Engineer: A phenylalanine on a strand, with lysines nearby, marks this site on the DNA mismatch repair protein MutT from Rhizobium. The binder is a nanobody, and both chains are numbered sequentially, without an antibody scheme.

The target is: MPTDAGSASPRAQEAAQREIAQAGAICFRKKAKQPLEVLLIGSRRNGRWGIPKGHIEPGETTRETATREAFEEAGIRGKVAKKIVGSFTYTKDSSVLTYRVEVHMLAVAEVLRDFPEKGIRRTQWVSIDVAAREVAQPGLRQILRDLS

The starting design is: EVQLVESGGGLVQPGGSLRLSCAASRFDIIAFELYWVRQAPGKGLEWVSEISVIGRTTKYPDSVKGRFTISRDNAKNTLYLQMNSLRPEDTAVYYCAAKELDFEGVPPPSPKSYRGQGTLVTVSS

Analyst: That residue is target Phe28. All structures and effects on binding here are computed predictions, not measurements.

Engineer: Binder Asp28, in CDR1, rests against target loop residues Lys30 and Leu36. If the starting design acquires D28R, which way would binding move?

Analyst: Downward, the prediction says, so the start remains the current lead. The variant has no reliable pose, but a positive charge beside target Lys30 may be repelled.

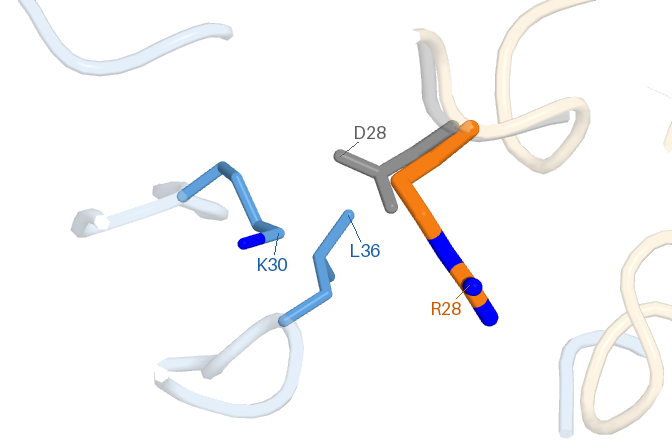
Binder replacement D28R near target Lys30 and Leu36, with the old side chain gray, the new one orange and target residues blue. Throughout, dashed lines are the polar contacts of just the one model drawn; the discussion ignores those that don't recur across predictions.

Engineer: In CDR3, binder Leu101 touches target Ala81, and binder Phe103 lies against target Phe28, Lys79, Val80 and Ala81. Would L101M with F103E bind any differently?

Analyst: Yes, far more weakly in the prediction, and neither is kept. No dependable placement emerges. Putting a carboxylate on that largely nonpolar patch is a plausible cause, though this trial cannot separate the replacements.

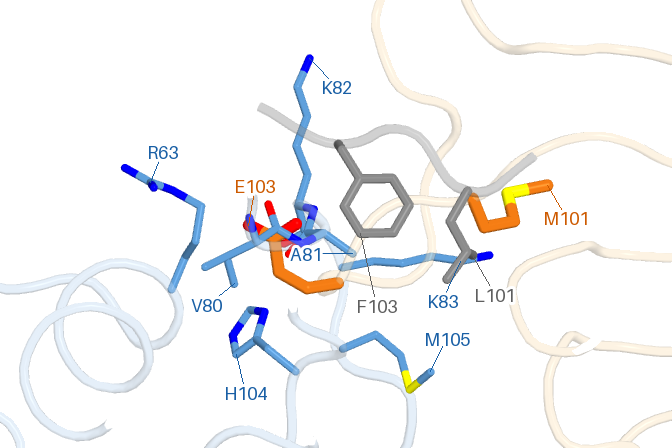
L101M and F103E laid onto the earlier pose, with target Arg63, Val80, Ala81, Lys82 and Met105 among the residues drawn.

Engineer: Binder Glu104, also in CDR3, packs and forms a salt bridge with target helix residue Arg63, and its backbone hydrogen-bonds to that of target Val80. Does E104D enhance binding?

Analyst: No, predicted binding is about the same, and glutamate stays. Aspartate loses the packing but keeps the bridge and backbone bond, which may be enough. Binder Val53 also gains contact with target Val85.

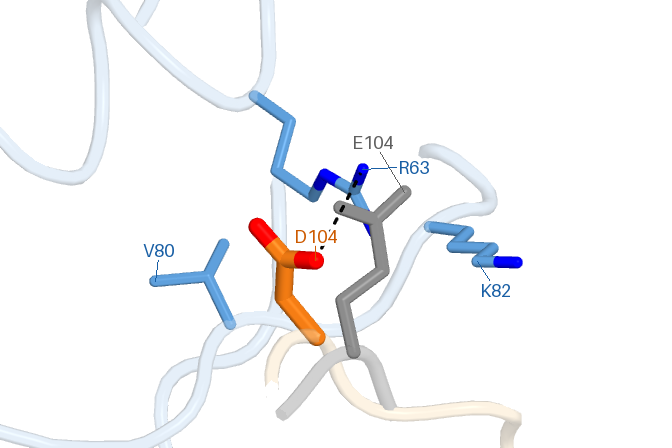
E104D beside target Arg63, Val80 and Lys82.

Engineer: Binder Asp102 in CDR3 meets target loop residue Lys82 through packing, a salt bridge and a hydrogen bond between backbones. True or false: D102W would outperform the current lead.

Analyst: False, it is predicted to do far worse and is dropped. Its pose is uncertain, but tryptophan cannot form the salt bridge, and its bulk might disturb the backbone pairing.

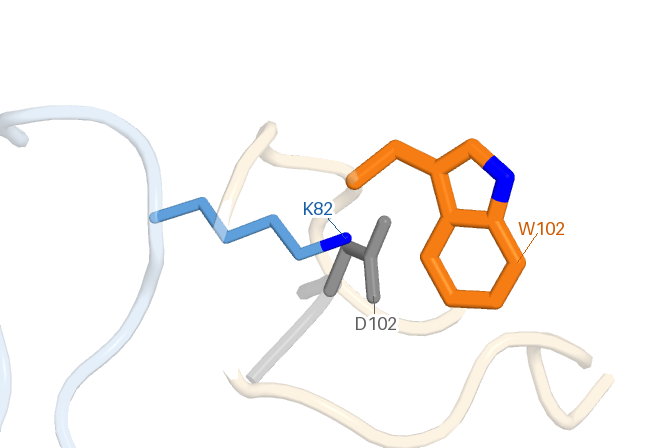
D102W laid onto the earlier pose beside target Lys82.

Engineer: Back at binder Asp28, against target Lys30 and Leu36, where would D28M send binding?

Analyst: Upward, by prediction, making this the current lead. Methionine keeps both contacts and reaches target Phe28. Binder Ile30 adds contact with target Leu147, and binder Glu104 bridges to target Lys82. A nonpolar chain probably suits the surface around target Phe28 better than either charge tried.

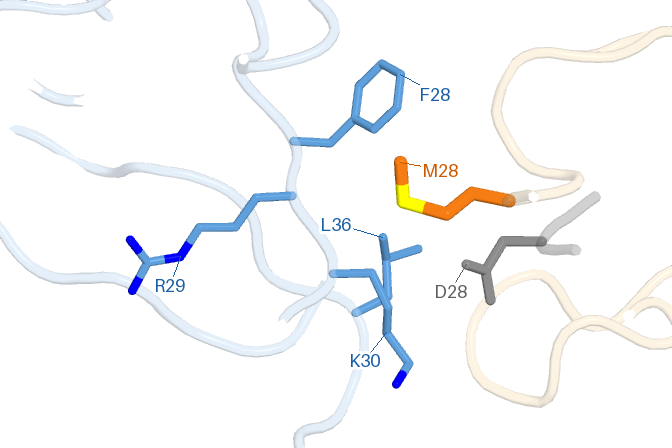
D28M with target Phe28, Arg29, Lys30 and Leu36.

Engineer: Binder Leu101 now sits against target Ala81 and Met105. Would L101D change how it binds?

Analyst: Yes, binding is expected to be far weaker, so leucine stays. There is no trustworthy pose to inspect, but those nonpolar neighbors would offer a charge little in exchange for the water it sheds.

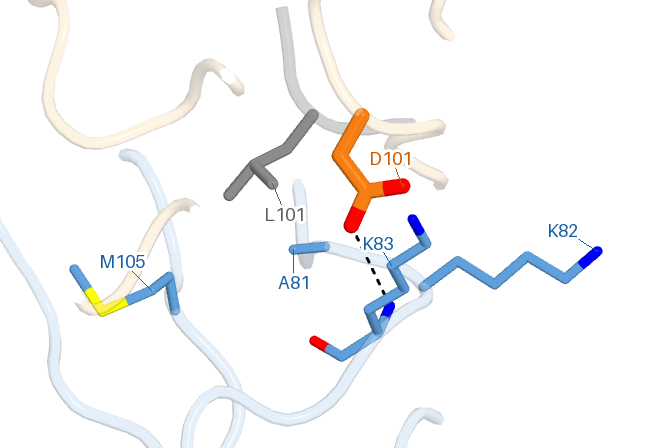
L101D with target Ala81, Lys82, Lys83 and Met105.

Engineer: In the current lead, binder Arg56 in CDR2 only grazes target helix residue Asp146. Does R56E strengthen binding?

Analyst: No, it reduces predicted binding and is set aside. Glutamate finds no lasting contact, and binder Glu104 loses its bridge to target Lys82. Repulsion from target Asp146 is a reasonable inference.

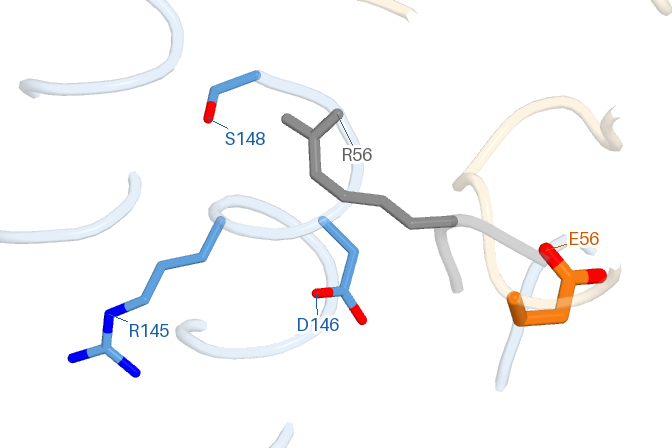
R56E near target Arg145, Asp146 and Ser148.

Engineer: Binder Ser52 in CDR2 has no consistent partner, while binder Phe103 now touches target Lys79, Val80 and Ala81. True or false: S52E with F103W would beat the current lead.

Analyst: True, as modelled, and both carry forward. Binder Glu52 forms a salt bridge with target Lys83, and the tryptophan keeps the old contacts while adding target Phe28 and Ala107. Binder Gly55 gains a backbone bond with target Asp146, while binder Ile30 leaves target Leu147. The charge pair, the broader ring or both could be responsible.

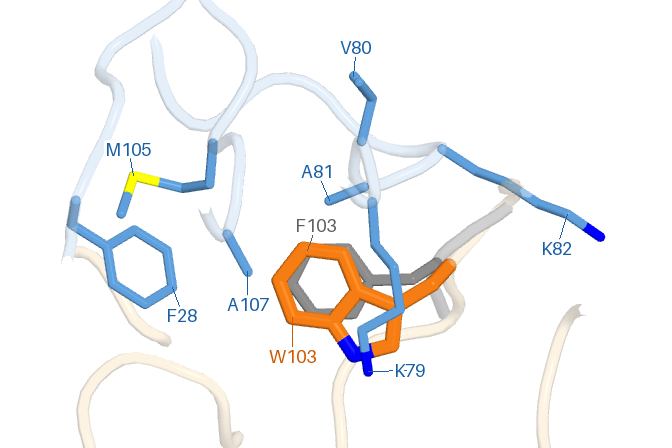
F103W among target residues including Phe28, Lys79, Val80, Ala81 and Ala107.

Engineer: Binder Ile54 in CDR2 leans on target Val85, Asp146 and Leu147. Supposing the current lead takes I54N, which way does binding go?

Analyst: Up, in the prediction, and it is kept. Asparagine touches only target Val85. Binder Arg56 gains a hydrogen bond to that valine's backbone, while binder Gly55 loses its bond to target Asp146. A compact polar residue may let the loop settle more favorably.

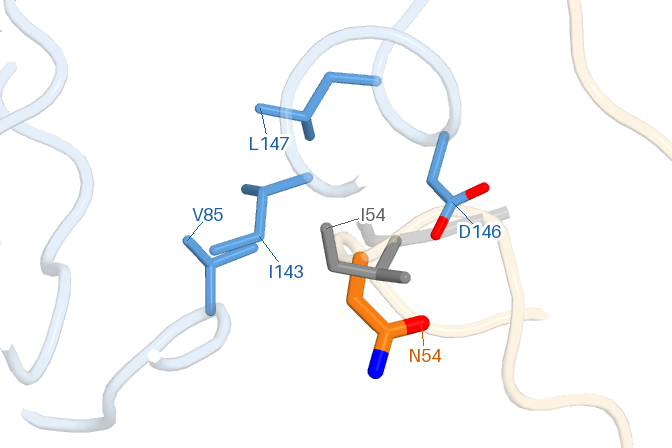
I54N with target Val85, Ile143, Asp146 and Leu147.

Engineer: Binder Met28 now contacts just target Lys30, and binder Pro109 in CDR3 touches target Lys79. Would M28L with P109E make any difference?

Analyst: Yes, computed binding is stronger, and this becomes the current lead. Leucine meets target Phe28 and Lys30, while the glutamate has no stable partner. Better nonpolar fit or added negative charge near lysines might help, but neither replacement is tested alone.

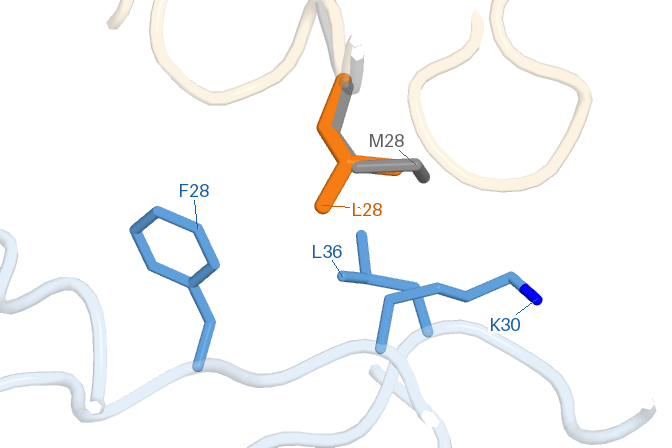
M28L with target Phe28, Lys30 and Leu36.

Engineer: Binder Glu104 still holds target Arg63 and the Val80 backbone, and binder Val106 in CDR3 rests on target Lys79. Does E104V with V106W enhance binding?

Analyst: No, modelled binding is essentially unaltered, and neither is adopted. Valine loses the salt bridge but keeps the backbone bond and lies against target Arg63 and Lys82. Tryptophan merely brushes target Gly78, Lys79 and Ala109, and binder Glu109 bridges to target Lys79. The backbone bond, shared by every residue tried at binder position 104, may matter more than the charge, though the changes could offset each other.

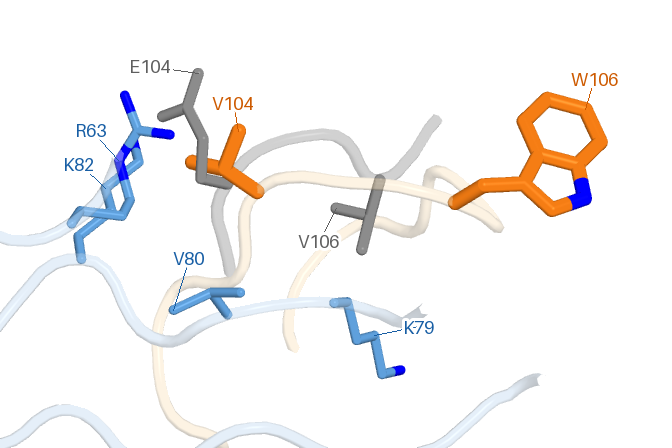
E104V and V106W with target Arg63, Lys79, Val80 and Lys82.

Engineer: Binder Pro111 in CDR3 makes no regular contact with the target. True or false: P111R would outperform the current lead.

Analyst: True, according to the prediction, so it carries forward. Arginine makes no regular contact either, although binder Glu104 gains packing against target Val80. The contacts do not clearly explain this gain.

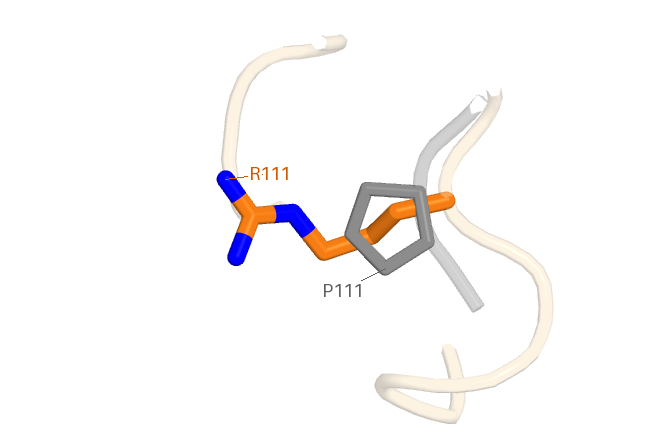
P111R, with no target residue close enough to be drawn.

Engineer: Binder Asn54 touches target Val85. Binder Arg56 bonds to that valine's backbone, and now packs and forms a salt bridge with target Asp146. With N54Q and R56H, where would binding head?

Analyst: Downward, as computed, and both are left behind. Glutamine still touches target Val85, and binder framework residue Asn74 gains packing on target Leu147, but histidine makes only a hydrogen bond to target Asp146. Losing arginine's reach and charge may hurt, though the glutamine could contribute.

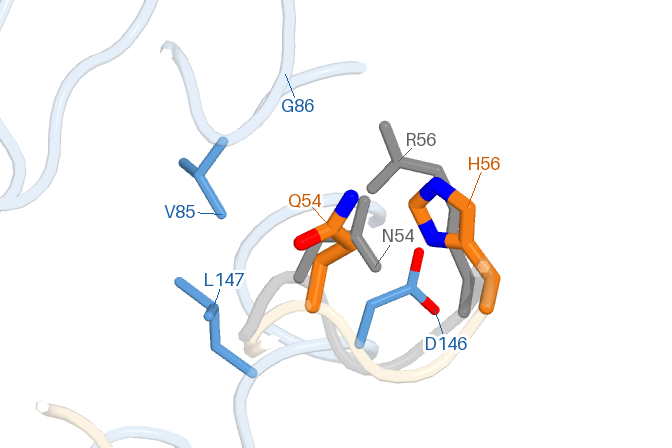
N54Q and R56H with target Val85, Gly86, Asp146 and Leu147.

Engineer: Binder Ala31 in CDR1 lightly touches target Phe28. Would A31D bind any differently?

Analyst: Yes, far more weakly by prediction, so alanine stays. The variant cannot be placed with confidence. A larger, charged side chain probably fits poorly beside that aromatic ring.

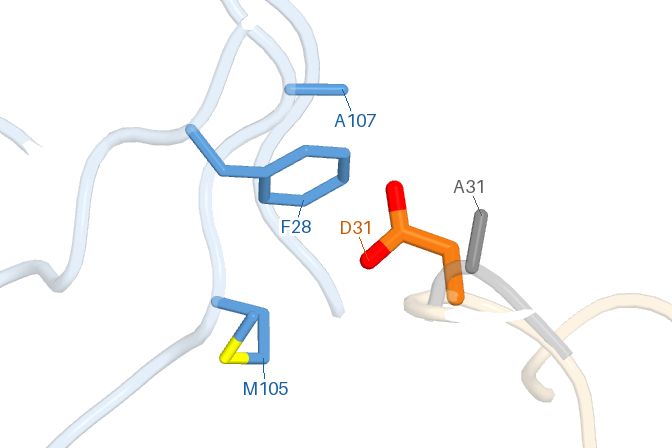
A31D laid onto the earlier pose, with target Phe28, Met105 and Ala107.

Engineer: Binder Asn54 still rests on target Val85. Does N54Y improve binding?

Analyst: No, it lowers predicted binding, and asparagine stays. Tyrosine bonds to the target Val85 backbone and contacts target Val85, Asp146 and Leu147, while binder Leu28 regains target Phe28. However, binder Glu52 loses its bridge to target Lys83, and binder Arg56 its bond to target Val85. The ring may displace interactions worth more than those it adds.

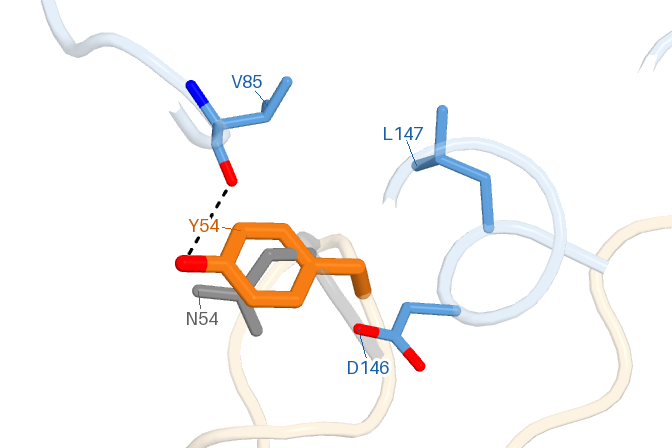
N54Y with target Val85, Asp146 and Leu147.

Engineer: Which design ranks best overall?

Analyst: The one carrying D28L, S52E, I54N, F103W, P109E and P111R. It is predicted to bind far better than the start, with a confidently modelled interface.

Its sequence is: EVQLVESGGGLVQPGGSLRLSCAASRFLIIAFELYWVRQAPGKGLEWVSEIEVNGRTTKYPDSVKGRFTISRDNAKNTLYLQMNSLRPEDTAVYYCAAKELDWEGVPPESRKSYRGQGTLVTVSS

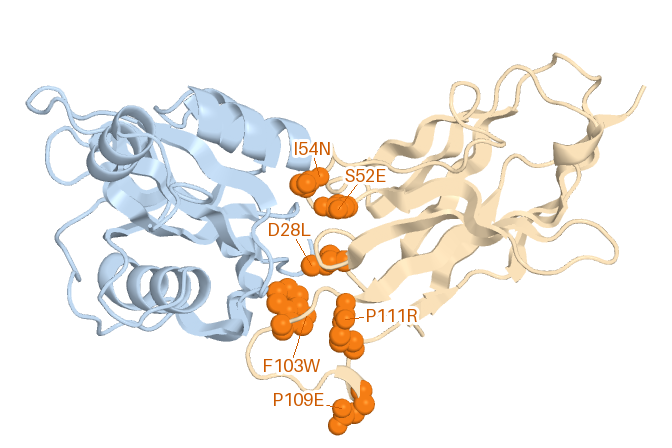
The whole final complex, with the target pale blue, the binder pale orange and side chains that differ from the start as orange spheres.

Engineer: What does this target want from a binder?

Analyst: The predictions favor nonpolar cover around target Phe28. Binder Ile30 and Trp103 lie against that ring, binder Leu101 covers target Ala81, and methionine or leucine suits binder position 28.

Around that patch, they favor complementary charges: binder Glu52, Glu100 and Asp102 face target Lys83, Lys79 and Lys82 respectively, and binder Arg56 faces target Asp146. Binder positions 102 and 104 pair with the backbone of target Lys82 and Val80, with 104 tolerating several side chains. Compact asparagine does best of those tried at binder position 54, and arginine is preferred to proline at 111 for unclear reasons.

On the binder, the predictions disfavor aspartate at 31 or 101, arginine at 28, glutamate at 56 and probably 103, and bulky rings at 54 or 102.